Changing a nanobody against a TonB C-terminal domain-containing protein

The target is a TonB C-terminal domain-containing protein from the Bacteroidota/Chlorobiota group: MAKSIFLLFFSFFLFSSAYSQDVLKSAEQMPEPVGGLKAFYDYISANLKYPEDAKAKKIEGRVHVTFIVEADGSLSNVQVSKGLGSGCDEEAIRLIKSAPKWSAGKQGGSPVRVEVTRPITFKL

The starting nanobody, numbered sequentially along its chain, is: EVQLVESGGGLVQAGGSLRLFCAASGFDFSYYEMAWLRQAPGKRREWVALIDYLGIPEYADSVKDRFTISRDNAKNTVSLQMNSLKPEDTAIYFCARETESGGLLWGQGTQVTVSS

In silico complex, binder last:
Amino acid sequence: MAKSIFLLFFSFFLFSSAYSQDVLKSAEQMPEPVGGLKAFYDYISANLKYPEDAKAKKIEGRVHVTFIVEADGSLSNVQVSKGLGSGCDEEAIRLIKSAPKWSAGKQGGSPVRVEVTRPITFKL
Amino acid sequence: EVQLVESGGGLVQAGGSLRLFCAASGFDFSYYEMAWLRQAPGKRREWVALIDYLGIPEYADSVKDRFTISRDNAKNTVSLQMNSLKPEDTAIYFCARETESGGLLWGQGTQVTVSS
């Protein structure tokens, strides 16, 4: 009896792990920042530290950051997909890694992992 | 309900100018990235210009230095000044709003026709 119960729990964990690894690029309900774009941009504005090299070179523009919104709303696998250089790419990654949770995407009413790309604007 | 209403399209000779307008309603305009897309007959819809919530523009290479996007947050409008128009600029032009997760919503469009 104990071995059979243990095997059932082990199988359940394997299913959960395999399901949670799928990452969609599109879902019935897409993930969104909690509090909407206003909250997201307020966070960026309050926390962005303009790199000194970029400031000296007067570099402005957008860094495109790609990340996963996890089923629990946490943000993971943060990468720059289109960079600006001069420290801006690293700052954009730092901002997303420290960002508040998002509302998770949903497929068939269930939370799913969704890949999104957001621009981070550097303006002097 | 979100509404994007384009205007200002028409017929113009090559080398001429047009200014497109987009009236936006149904959302908090100043927090949204806005864009212009276009679709020529038989072609896929392509990106033309965008302007972010801070007013920083970006342009497709094909229109850079000829087109200027601007926004007026007090009037909830986006405009596209199109100078030095070419026959290949002939298309339906769509005003678009970026969604929170990076998709697009767009209006019904306005026709621009550039005669050679």

All structures and binding outcomes here come from computer prediction, not measurement.

What happens with p.Tyr31Glu, which replaces a binder ring in CDR1 that rests against the target's Lys38? Predicted affinity is much lower, and no reliable binding pose emerges. An acid might seem a natural partner for lysine, but the ring's packing probably matters more.

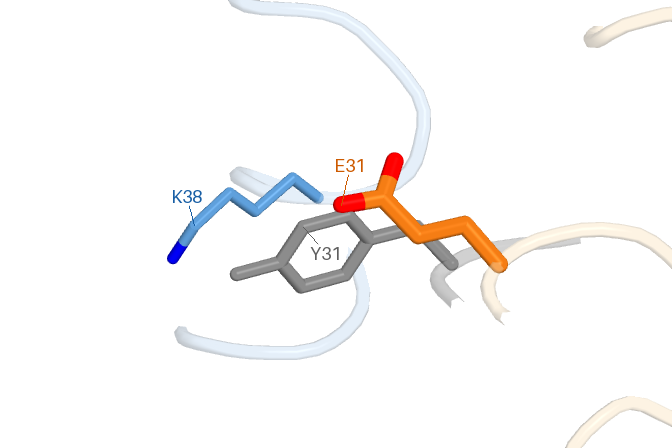
The p.Tyr31Glu change beside target Lys38, with the old side chain gray, the new one orange and the target blue. Throughout, dashed lines are the polar contacts of just the one model drawn; the text goes by what most predictions agree on, which may be fewer bonds.

How does p.Glu100Arg fare? In CDR3, Glu100 touches the target's like-charged Glu32, along with Pro33 and Leu37, and makes a backbone hydrogen bond to Arg118. The variant ranks lower and cannot be placed with confidence. Arginine may simply trade repulsion from Glu32 for repulsion from Arg118.

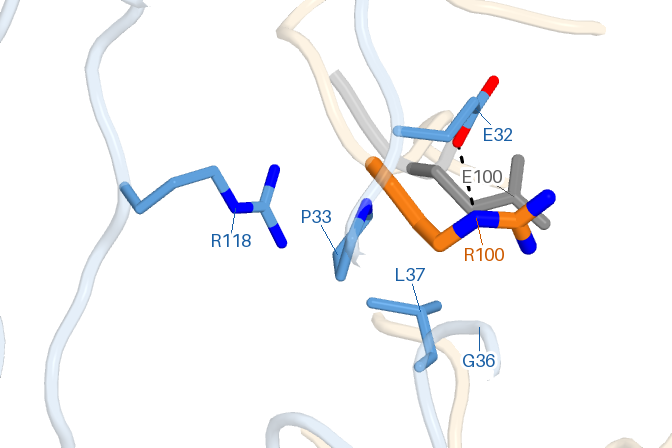
The p.Glu100Arg change among target Glu32, Pro33, Gly36, Leu37 and Arg118.

What about p.Ser101Glu, where the binder's serine lies against target Met30? This is predicted to impair binding severely. The pose is uncertain, though a long, charged side chain plausibly sits poorly beside methionine.

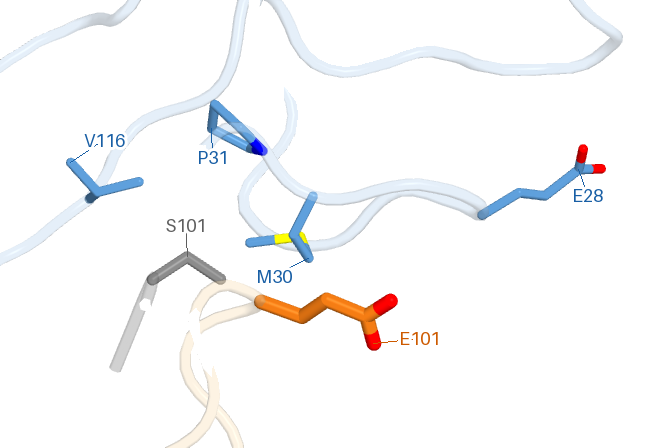
The p.Ser101Glu variant, laid onto the template's pose, near target Glu28, Met30, Pro31 and Val116.

What comes of combining p.Tyr31Ile, p.Leu50Gln and p.Asp52Gln? Tyr31 and Leu50 touch target Lys38 and Arg62, respectively, while Asp52 hydrogen bonds to Thr121. The combination ranks far lower. It yields no dependable pose, and the three effects cannot be separated.

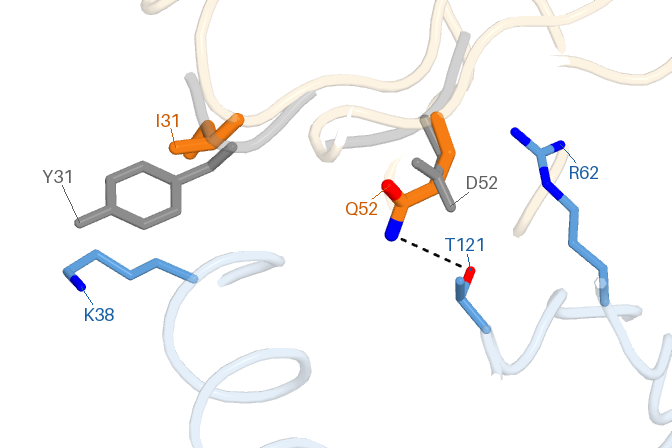
The p.Tyr31Ile and p.Asp52Gln changes with target Lys38, Arg62 and Thr121.

What does p.Pro57Ile do at a CDR2 position with no lasting target contact? Predicted affinity is much higher, and this design replaces the starting sequence as the template for further changes. Ile57 makes no steady contact either, but binder Ile56 now meets target Arg62, and binder Glu98 meets Leu37. Proline restricts the backbone, so removing it may let the loop settle more comfortably against the target.

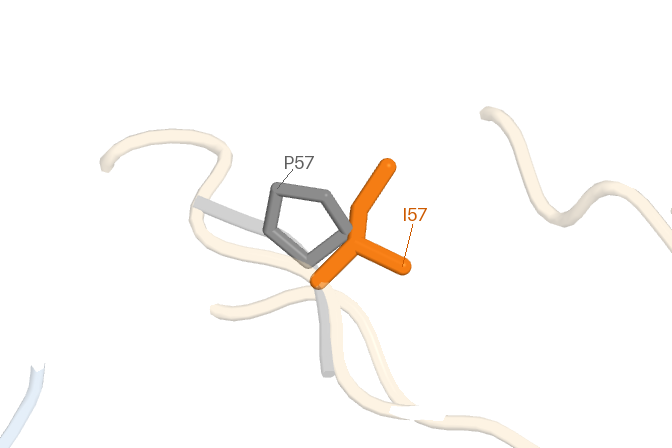
The p.Pro57Ile change, with no target residue close enough to draw.

Does side-chain length matter in p.Glu98Asp? The binder's Glu98, in CDR3, touches target Leu37, hydrogen bonds to Tyr41 and forms a salt bridge with Arg118. The variant is predicted to bind more weakly. Asp98 keeps only the salt bridge, apparently being too short for the other contacts, and a new bridge from binder Asp52 to target Arg62 does not compensate.

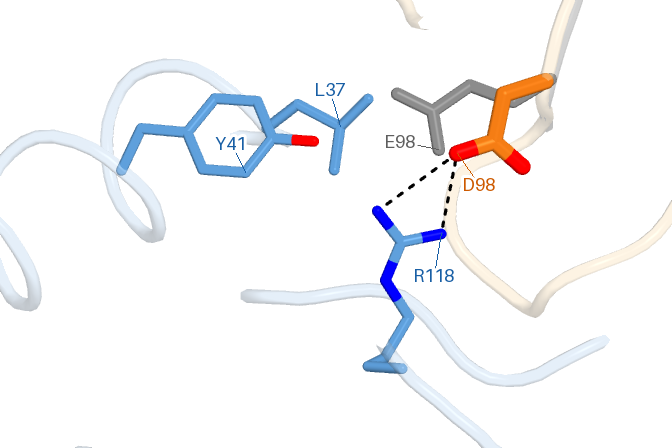
The p.Glu98Asp change with target Leu37, Tyr41 and Arg118.

How do p.Tyr31Gln, p.Asp52Ala and p.Tyr53Val act together? The original residues contact target Lys38, Thr121 and Tyr41, respectively. This trial ranks far below the template, without a trustworthy pose. Losing two rings and a hydrogen-bonding group at once may remove too much of the binding surface.

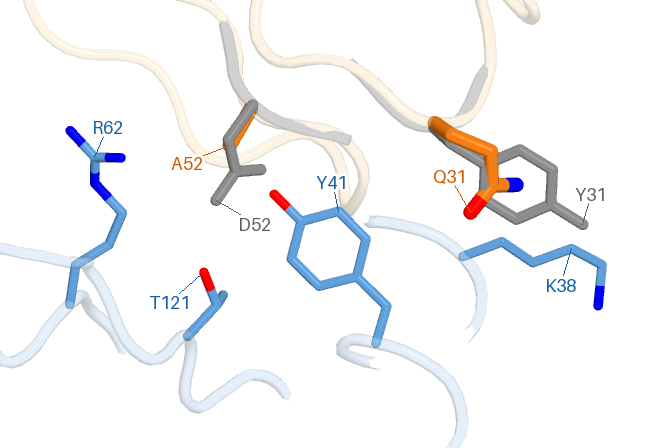
The p.Tyr31Gln and p.Asp52Ala changes, laid onto the template's pose, with target Lys38, Tyr41, Arg62 and Thr121.

What follows from p.Tyr53Asp, p.Glu98Arg and p.Ser101Pro? Tyr53 leans on target Tyr41, Glu98 engages Leu37, Tyr41 and Arg118, and Ser101 touches Met30. Predicted affinity is far lower, and the binder's placement is unresolved. Facing Arg118 with another positive charge is one possible cause, though either accompanying change could contribute.

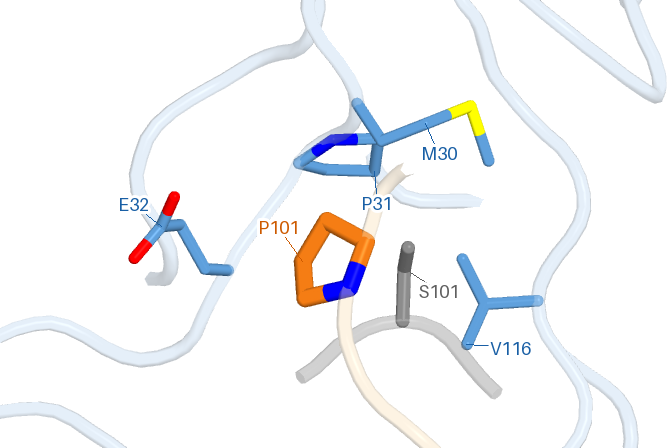
The p.Ser101Pro change, laid onto the template's pose, with target Met30, Pro31, Glu32 and Val116.

What if p.Gly102Arg adds a side chain where CDR3 only grazes target Thr117 and Arg118? The design ranks lower. Arg102 packs against target Arg118 and Pro119, but brings its charge close to both Arg62 and Arg118. Repulsion probably outweighs the added packing.

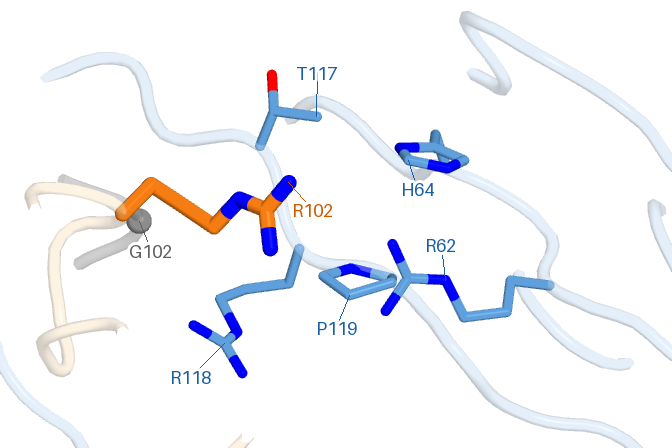
The p.Gly102Arg change among target Arg62, His64, Thr117, Arg118 and Pro119.

Where do p.Tyr53Phe, p.Gly55Ala and p.Glu100Ser lead? Tyr53 touches target Tyr41, Gly55 brushes Lys123, and Glu100 contacts Glu32, Pro33, Leu37 and Arg118. The variant is predicted to bind much more weakly. Yet Phe53 and Ala55 keep the old contacts, and Ser100 now hydrogen bonds to Glu32 while retaining the other partners. The contacts do not explain this result.

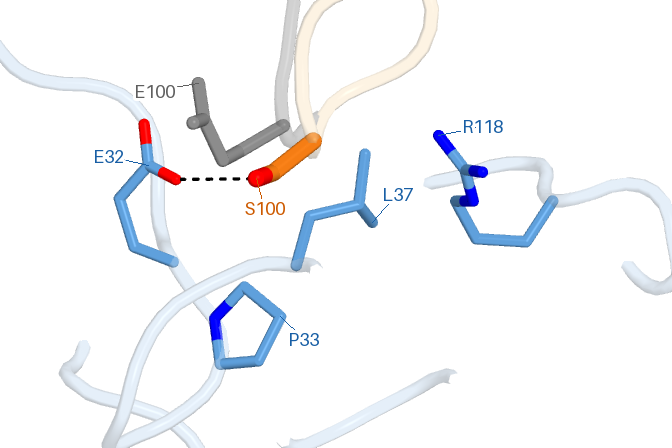
The p.Glu100Ser change with target Glu32, Pro33, Leu37 and Arg118.

What is the effect of p.Glu33Tyr, at a CDR1 residue that forms a salt bridge with target Arg62? It is predicted to impair binding. Tyr33 rests on target Pro119 instead, while binder Asp52 and Leu54 gain packing against Arg62 and Lys123, respectively. The charge pair seems to be worth more than these additions.

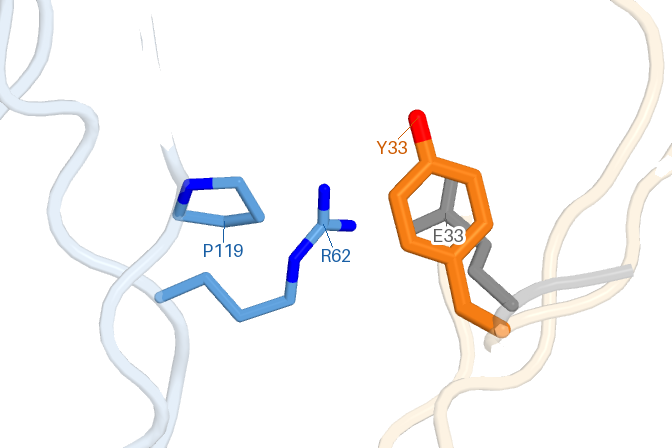
The p.Glu33Tyr change with target Arg62 and Pro119.

How does the template respond to p.Glu98Pro, replacing the acid that reaches target Leu37, Tyr41 and Arg118? Predicted affinity is much lower. Pro98 holds no steady contact with the target. The lost interactions probably account for this, and proline may also distort CDR3.

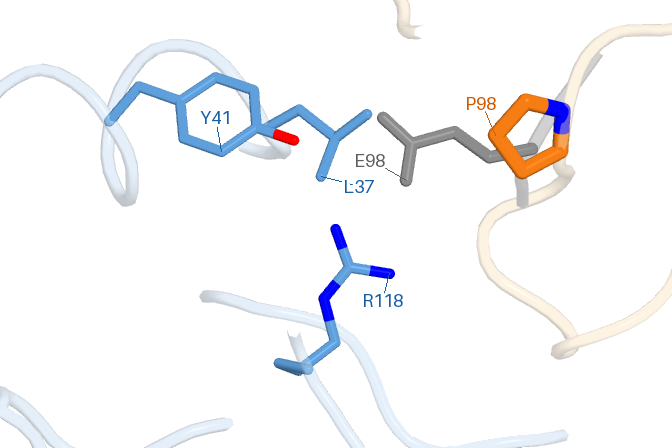
The p.Glu98Pro change with target Leu37, Tyr41 and Arg118.

What about p.Glu33Ile, p.Leu50Ile and p.Glu98Tyr in one trial? Glu33 and Leu50 both contact target Arg62, while Glu98 engages Leu37, Tyr41 and Arg118. The design ranks far lower. Ile33 lies on target Pro119, Ile50 only skims Arg62, and Tyr98 hardly reaches His64. Other contacts rearrange, with binder Asp52 gaining a salt bridge to Arg62, but losing both glutamate bridges likely costs more.

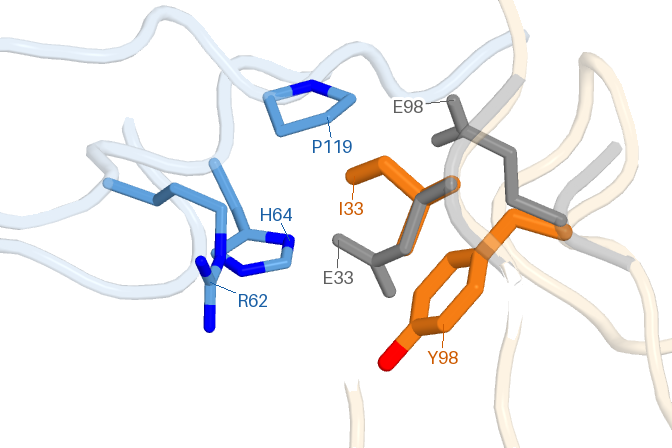
The p.Glu98Tyr and p.Glu33Ile changes, with the template laid onto the new pose, near target Arg62, His64 and Pro119.

What do p.Leu54Ile, p.Glu58Gln and p.Ser101Asp do jointly? Leu54 touches target Thr121 and makes a backbone hydrogen bond to Lys123, Glu58 pairs with Arg62, and Ser101 meets Met30. Binding is predicted to be far weaker, with no convincing pose. The result echoes the earlier acid at position 101, although this trial cannot single out that change.

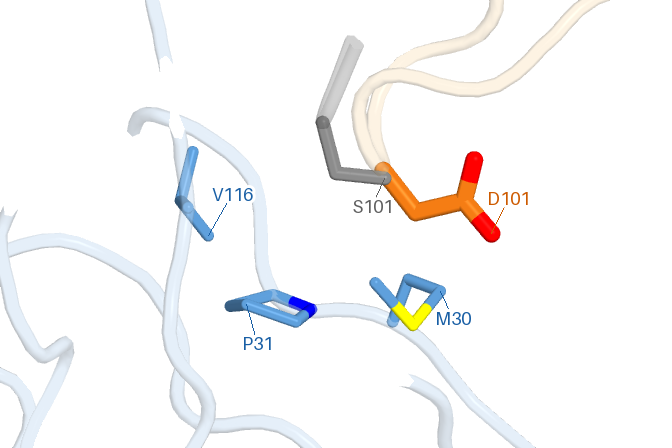
The p.Ser101Asp change, laid onto the template's pose, with target Met30, Pro31 and Val116.

Does it matter if p.Tyr31Phe removes the hydroxyl from the ring against target Lys38? Predicted affinity is essentially unchanged, and the template keeps tyrosine. Phe31 still packs against Lys38, suggesting that the ring provides the useful contact and the hydroxyl is dispensable.

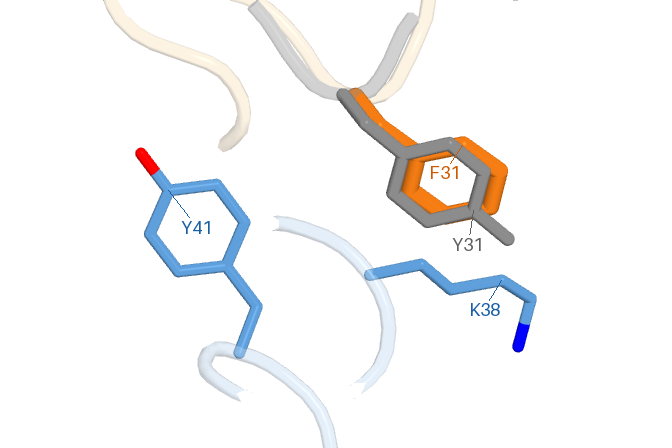
The p.Tyr31Phe change with target Lys38 and Tyr41.

How does p.Ile56Phe fare where CDR2 touches target Arg62, Thr121 and Lys123? The variant is predicted to bind more tightly and becomes the template. Phe56 keeps those partners and adds target Glu60 and Gly61, although binder Leu54 loses its backbone hydrogen bond to Lys123. A broad ring probably covers this surface better, since glycine leaves the target's backbone accessible.

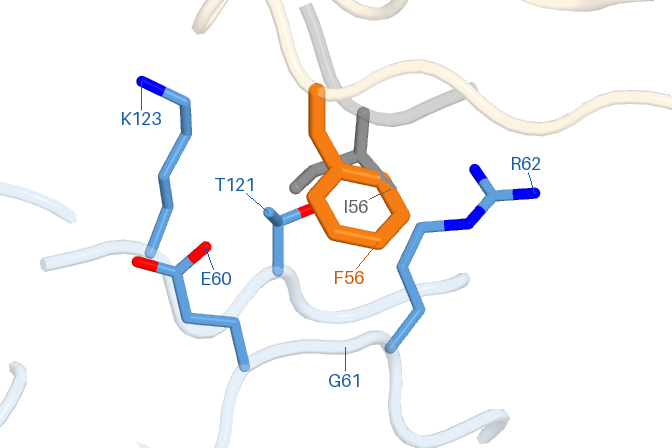
The p.Ile56Phe change among target Glu60, Gly61, Arg62, Thr121 and Lys123.

What does p.Ser30Lys do at a binder position with no stable target contact? It ranks about the same and is not carried forward. Lys30 finds no steady partner either, which probably explains why the added charge matters little.

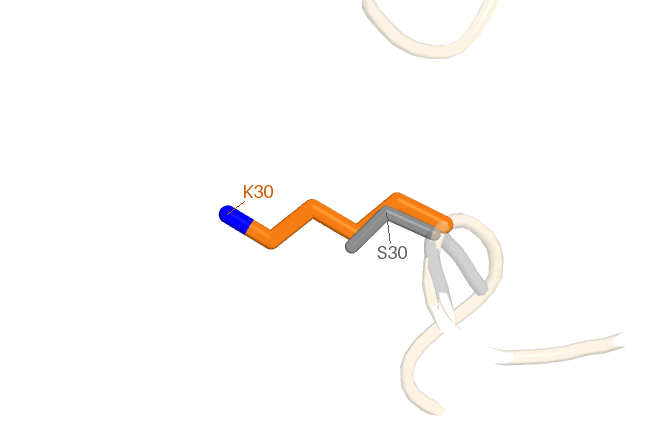
The p.Ser30Lys change, with no target residue close enough to draw.

What results from p.Tyr53Ile, p.Thr99Lys and p.Glu100Ala? Tyr53 rests on target Tyr41, Thr99 and Glu100 make backbone hydrogen bonds to Arg118, and Glu100 also touches Glu32, Pro33 and Leu37. Together they are predicted to improve binding, and all three are kept.

Ile53 still meets Tyr41, Lys99 only grazes Arg118, and Ala100 retains the backbone bond and the packing against Pro33 and Leu37. Binder Ser101 now touches target Pro31 and hydrogen bonds to its backbone, while binder Phe56 loses contact with Glu60 and binder Glu58 loses its bridge to Arg62. Relief of repulsion from target Glu32 may help, but serine also removed that charge in a combination that ranked far lower, so no single change can take the credit.

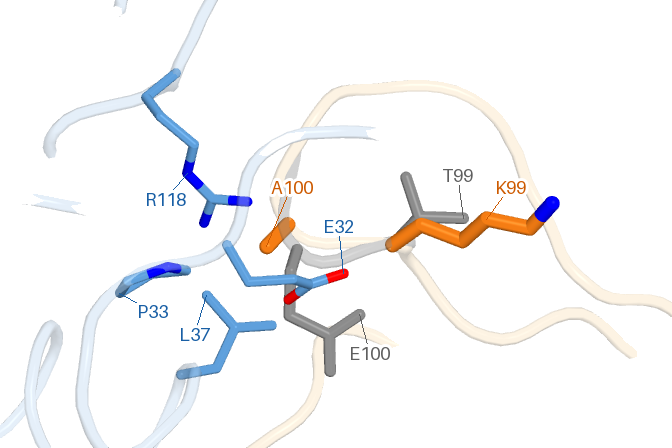
The p.Glu100Ala and p.Thr99Lys changes with target Glu32, Pro33, Leu37 and Arg118.

The best design overall carries p.Tyr53Ile, p.Ile56Phe, p.Pro57Ile, p.Thr99Lys and p.Glu100Ala. It ranks far higher than the start and has a confidently predicted interface. Its sequence is: EVQLVESGGGLVQAGGSLRLFCAASGFDFSYYEMAWLRQAPGKRREWVALIDILGFIEYADSVKDRFTISRDNAKNTVSLQMNSLKPEDTAIYFCAREKASGGLLWGQGTQVTVSS

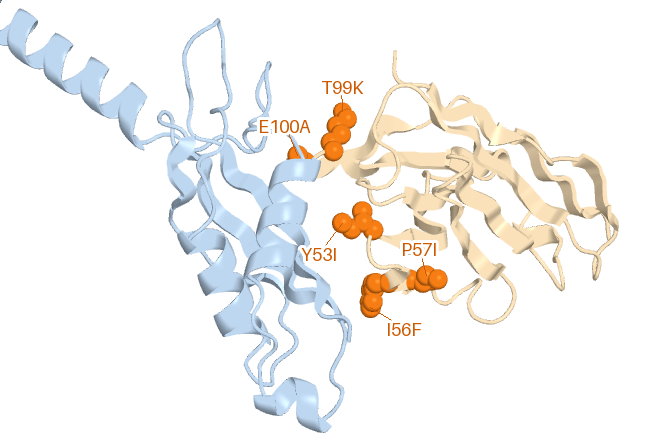
The final complex, with the target pale blue, the binder pale orange and side chains that differ from the start as orange spheres.

Against this target, the predictions favor a binder that meets the arginines with acids: Glu33 for target Arg62, and Glu98 for target Arg118, with enough length to reach Leu37 and Tyr41 too. Around these they favor packing, with an aromatic ring at binder position 31 against Lys38, a hydrophobic residue at 53 against Tyr41, and phenylalanine at 56 across Gly61, Arg62 and Thr121. Binder Asp52 and Leu54 also hold Thr121, though neither is tested alone. Isoleucine is strongly preferred to proline at 57, apparently through an indirect effect.

In CDR3, the favored design uses small residues, Ala100 against target Pro33 and Leu37 and Ser101 against Met30 and Pro31. The predictions argue against acids at binder positions 31 and 101, arginine at 100 or 102, and giving up either glutamate at 33 or 98.